Nanobody mutations against a DUF2442 domain-containing protein

Our target is a DUF2442 domain-containing protein from Phycisphaerae, possibly a single domain of it. The site combines an aromatic and aliphatic patch with acidic residues and the tail of the chain.

The target sequence: MKSSKRGQNTSDLEVTNISQHGFWLWLNGTEYFLPFARFPWFKDATIAEITDVELLHGHHLHWPRLDVDLSAEMLQDPTKYPLVSK

The starting nanobody: QVQLQESGGGLVQAGGSLRLSCAASGITLSKYIVAWYRQTPGKQRERIAIIYKTGRTAYVDSVKGRFTISRDDAKNTMYLQMNSLIPEDTAVYYCNLMSPTPEELGQFWGRGTQVTVSS

We number each chain sequentially, without an antibody scheme. All structures and binding effects here are computed estimates that experiments would have to confirm.

At the start, binder Ile33, Tyr52, Met98, Pro100 and Leu105 gather around target Trp41. Binder Arg47, Lys53 and Arg56 form salt bridges with target Asp44, Asp67 and Glu49, respectively, and CDR3 hydrogen-bonds to the backbone of target Val84. Each mutant is made from the best design so far and compared with it.

Mutant 1. The model suggests that p.Thr101Tyr/p.Gln107Tyr lowers affinity for the target. In CDR3, Thr101 only grazes target Asp69 and Met74, while Gln107 rests on target Pro40 and pairs backbones with Val84. The tyrosines may be too bulky, but without a reliable pose we cannot tell. We keep the starting design.

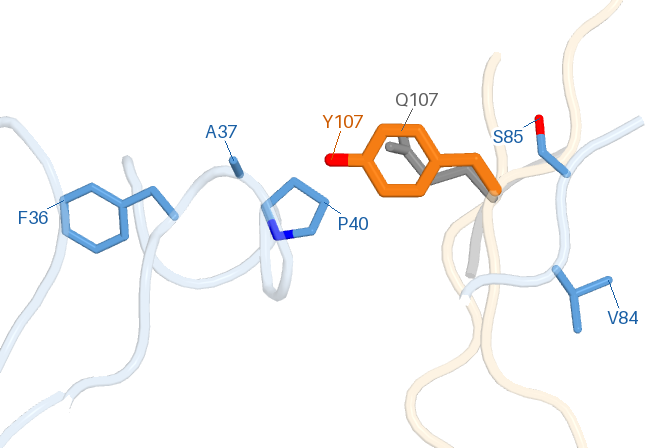
p.Gln107Tyr overlaid on the earlier pose near target Pro40, Val84 and Ser85, with the old side chain gray, the new one orange and target residues blue. These views use one predicted model apiece and draw its polar contacts as dashes; the description keeps to bonds found in a majority of the models.

Mutant 2. For p.Thr54Glu/p.Leu105Met, predicted binding is much weaker. Thr54 in CDR2 lies against target Leu66, and Leu105 in CDR3 against target Trp41, Met74 and Leu83. The mutant cannot be placed with confidence. A charge beside a leucine could be costly, as could a more flexible side chain in the hydrophobic patch. We drop both.

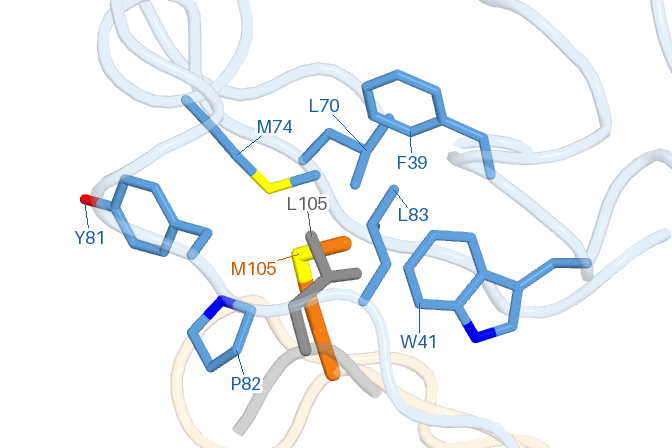
p.Leu105Met with target Phe39, Trp41, Met74 and Leu83.

Mutant 3. Per the model, p.Thr101Ser/p.Pro102Ile probably enhances recognition of the target. Ser101 stays peripheral, like the threonine. Where Pro102 touched target Met74, Ile102 meets target His60 and Ser71 and makes a backbone hydrogen bond to Ser71. Binder Ile50 also gains contact with target Asp44, and binder Gln107 with target Leu83. Removing proline frees a backbone amide and may let CDR3 settle, though we cannot separate the mutations. This becomes the best design so far.

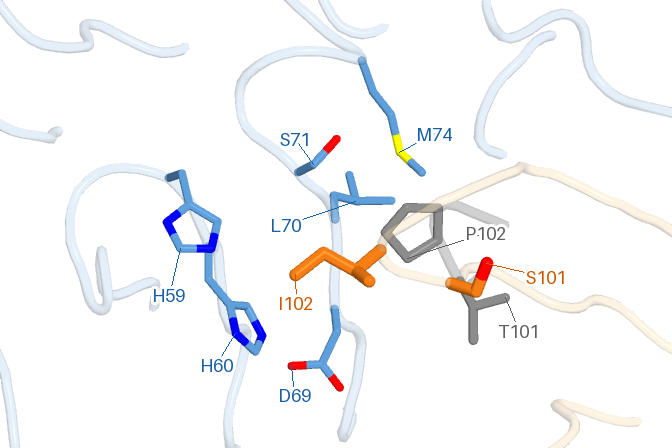
p.Thr101Ser/p.Pro102Ile with target His60, Asp69, Ser71 and Met74.

Mutant 4. Against the target, p.Phe108Met makes for a worse predicted binder. Phe108, at the end of CDR3, lies against target Lys86, whereas methionine merely brushes target Val84. Binder Leu105 and Gln107 both lose target Leu83, and Leu105 loses its hydrogen bond to Val84. The ring may therefore brace the loop against the target's tail. Phe108 stays.

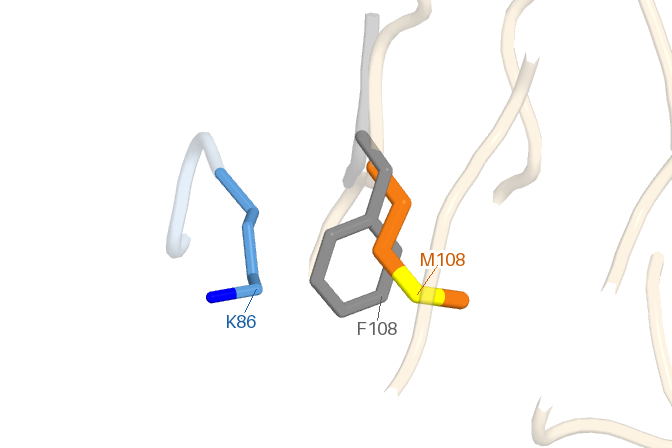
p.Phe108Met beside target Lys86.

Mutant 5. Here is the binder carrying p.Pro100Ile/p.Gln107Phe, which is predicted to bind far less well. Pro100 sits on target Trp41 and Val68. Gln107 by now lies along target Leu83 and Ser85, pairing backbones with Val84 and Lys86. No dependable pose emerges. Losing proline's rigidity or glutamine's polar tip might unsettle CDR3, and we keep neither mutation.

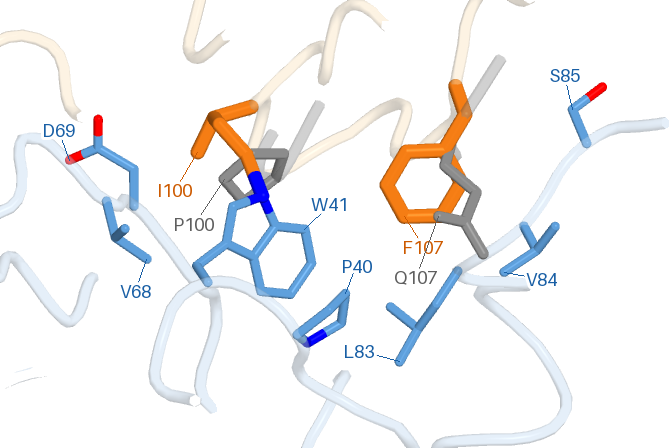
p.Pro100Ile/p.Gln107Phe with target Trp41, Val68, Leu83, Val84 and Ser85.

Mutant 6. The model suggests that p.Ile50Asn/p.Ile102Tyr leaves affinity much lower. Ile50 in CDR2 contacts target Asp44, and Ile102 fits against target His60 and Ser71. Both branched hydrocarbons give way to more polar groups, which may pack less well, but the mutant's placement is uncertain. The isoleucines stay.

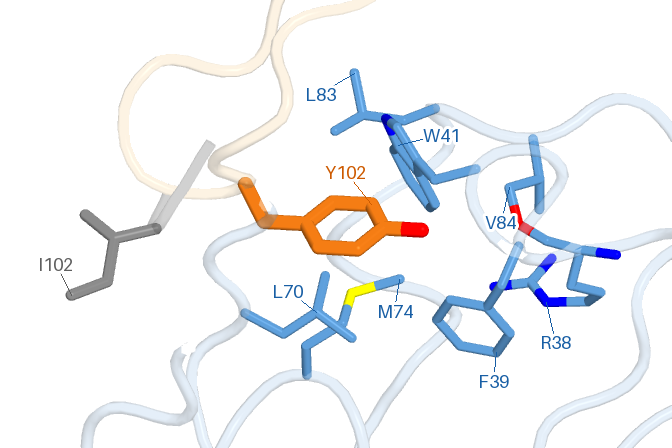
p.Ile102Tyr with target Phe39, Trp41, Met74 and Leu83.

Mutant 7. When we assess p.Leu105Val, the modelled binding is weaker. Leu105 reaches target Arg38, Phe39, Trp41, Met74 and Leu83, and pairs backbones with Val84. Valine retains only Met74, picks up target Tyr81 and loses the hydrogen bond. It is still hydrophobic but a carbon shorter, so reach seems to matter here. We retain leucine.

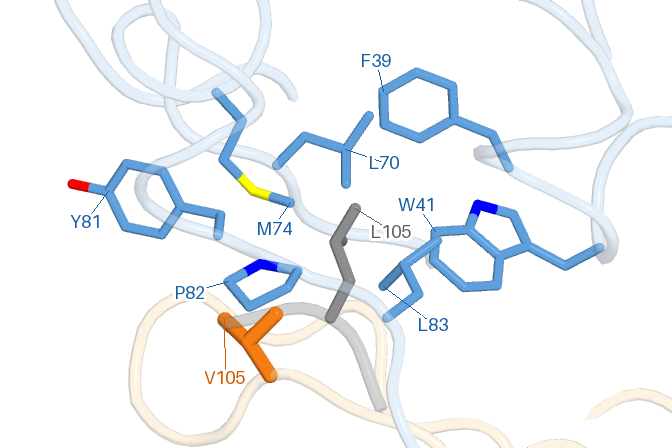
p.Leu105Val with target Phe39, Trp41, Met74, Tyr81 and Leu83.

Mutant 8. Per the model, p.Thr54Ala/p.Gln107Trp probably impairs recognition severely. Alanine offers less surface to target Leu66 than Thr54 does, and tryptophan puts a large ring where Gln107 follows the target's tail. With no trustworthy pose, either could be responsible. Both are set aside.

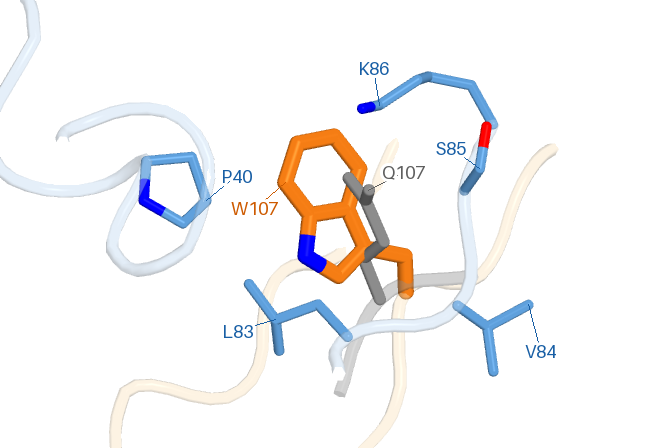
p.Gln107Trp with target Pro40, Leu83, Val84, Ser85 and Lys86.

Mutant 9. Against the target, p.Pro100Thr/p.Leu105Asp makes for a much worse predicted binder. Pro100 and Leu105 both press on target Trp41, and the mutant finds no convincing position. Burying polar groups, especially a carboxylate, in that patch would plausibly cost water contacts with little in return. We carry neither forward.

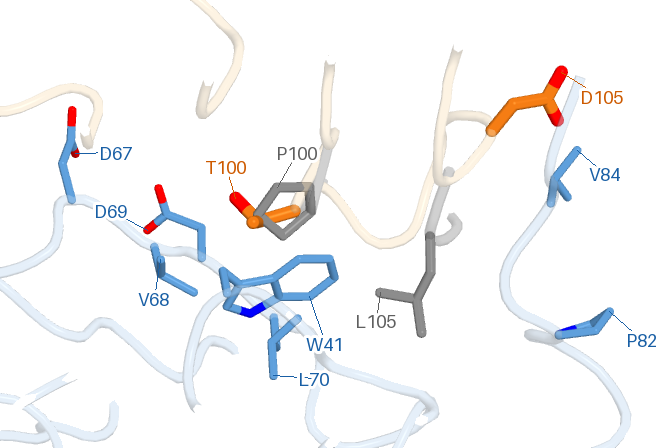
p.Pro100Thr/p.Leu105Asp overlaid on the earlier pose, with target Trp41, Val68, Leu70 and Val84.

Mutant 10. Now the binder carries p.Ile33Leu/p.Arg56Asn, and it falls far behind in predicted binding. Ile33 in CDR1 touches target Trp41. Arg56 in CDR2 bonds to the backbone of target Asp44 and forms a salt bridge with Glu49. Asparagine lacks that reach and charge, and leucine branches differently, but the pose is too uncertain to apportion the loss. We discard the pair.

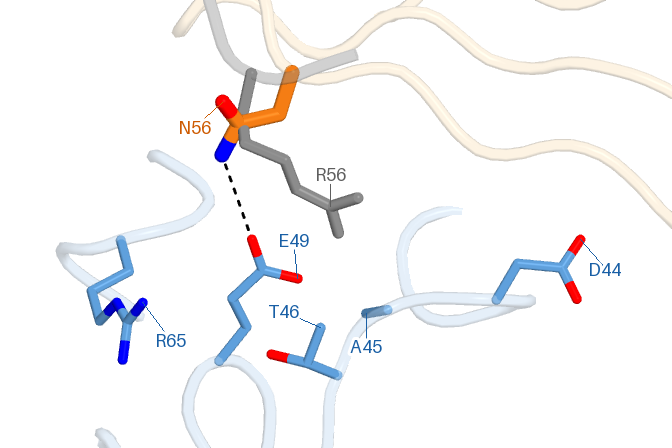
p.Arg56Asn with target Asp44, Thr46 and Glu49.

Mutant 11. The model suggests that p.Lys53Gly/p.Gln107Glu sharply lowers affinity. Lys53 in CDR2 leans on target Asp67 and bonds to its backbone, and glycine removes that side chain altogether. Glutamate keeps the shape of Gln107 but adds a charge along the target's tail. The complex is unresolved, so the cause remains open. Neither mutation stays.

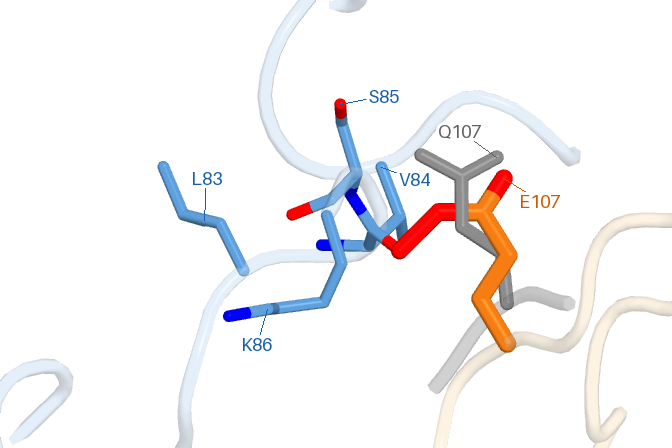
p.Gln107Glu with target Leu83, Val84, Ser85 and Lys86.

Mutant 12. For p.Tyr52Met, computed binding is far weaker. Tyr52 in CDR2 lies against target Trp41 and Leu66 and hydrogen-bonds to the backbone of Trp41 and Ala45. Methionine has neither ring nor hydroxyl, and it yields no reliable pose. Since this is the only change, we can infer that a hydrophobic chain alone is insufficient here. Tyrosine stays.

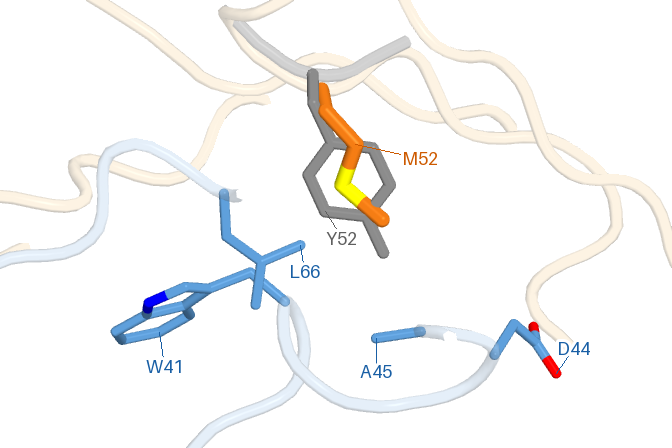
p.Tyr52Met with target Trp41, Asp44, Ala45 and Leu66.

Mutant 13. Per the model, p.Ile50Thr/p.Ile102Tyr probably weakens recognition greatly. The isoleucines' contacts with target Asp44, His60 and Ser71 give way to an uncertain pose. Tyr102 is shared with mutant 6, which makes its bulk a suspect, but both mutants also make position 50 polar. We leave the design as it is.

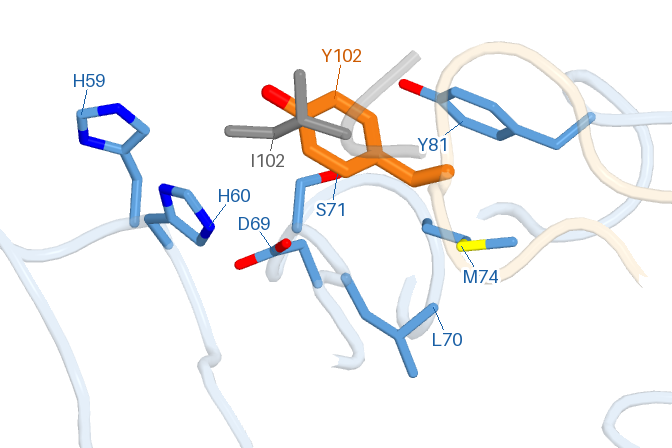
p.Ile102Tyr with target His60, Asp69, Ser71 and Met74.

Mutant 14. Against the target, p.Ser99Ile makes for a much better predicted binder. Ser99 in CDR3 has no stable target contact, and isoleucine only skims target Trp41, while binder Gln107 gains a hydrogen bond to target Ser85. These contacts hardly explain so large an effect. Perhaps the branched side chain steadies the loop's shape. This becomes the best design so far.

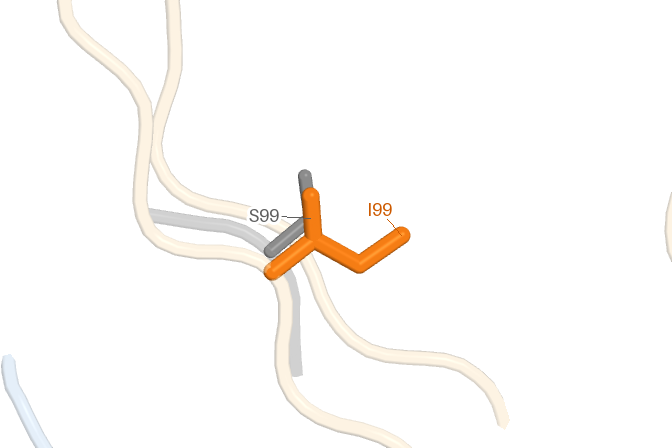
p.Ser99Ile, with no target residue close enough to be drawn.

Mutant 15. Here the binder carries p.Glu103Arg/p.Gly106Ala, and it outperforms the best design so far in predicted binding. Despite its reversed charge, CDR3 position 103 still only grazes target Met74 and Tyr81. Gly106 brushed target Trp41, Leu83 and Val84, whereas Ala106 settles against Lys86. Binder Ala58 also gains contact with target Asp44. Alanine may stiffen the loop, but neither mutation is tested alone. We keep both.

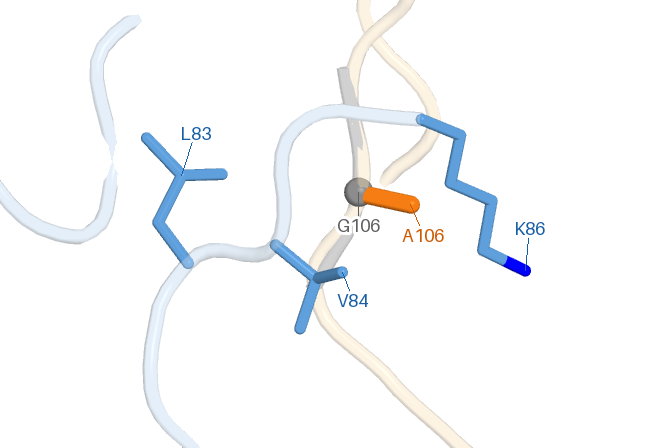
p.Gly106Ala with target Leu83, Val84 and Lys86.

Mutant 16. The model suggests that p.Tyr52Gly/p.Thr54Ala leaves affinity far lower. Tyr52 now rests on target Asp44 and Leu66, still bonding to the Trp41 and Ala45 backbone, while Thr54 just brushes target Arg65. The mutant has no credible pose. Given mutant 12, losing tyrosine is probably explanation enough. We adopt neither.

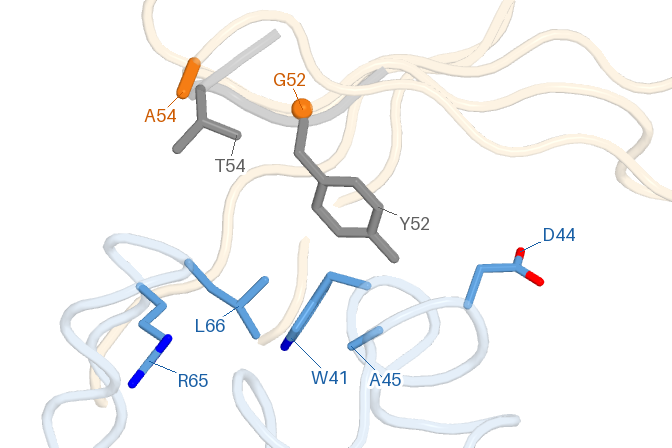
p.Tyr52Gly/p.Thr54Ala overlaid on the earlier pose, with target Trp41, Asp44, Arg65 and Leu66.

The best design overall is mutant 15, carrying p.Ser99Ile/p.Thr101Ser/p.Pro102Ile/p.Glu103Arg/p.Gly106Ala, all in CDR3. It is predicted to bind far better than the start, with a confidently modelled interface.

Its sequence: QVQLQESGGGLVQAGGSLRLSCAASGITLSKYIVAWYRQTPGKQRERIAIIYKTGRTAYVDSVKGRFTISRDDAKNTMYLQMNSLIPEDTAVYYCNLMIPSIRELAQFWGRGTQVTVSS

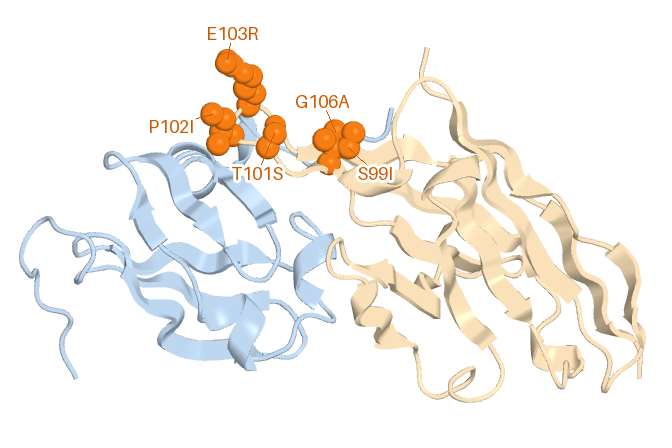
The whole final complex, with the target pale blue, the binder pale orange and side chains that differ from the start as orange spheres.

So what does this target want? The predictions favor hydrophobic cover for target Trp41 from binder Met98, Pro100 and a full-length Leu105. They favor a ring with a hydroxyl at binder Tyr52, and a ring at Phe108 against target Lys86. Binder Arg47, Lys53 and Arg56 supply long, positive side chains for target Asp44, Asp67 and Glu49, though none is tested alone.

In CDR3, the predictions favor isoleucine at 99 and, as pairs, Ser101 with Ile102 and Arg103 with Ala106. The resulting loop makes backbone hydrogen bonds to target Asp69, Ser71, Val84 and Lys86, with binder Gln107 also bonding to Ser85 and binder Glu104 forming a salt bridge with Lys86.

They argue against shortening Leu105 or removing the ring at 52 or 108. More tentatively, because these mutations come only in pairs, they argue against aromatics or glutamate at 107, tyrosine at 102, and polar residues at 50, 100 or 105.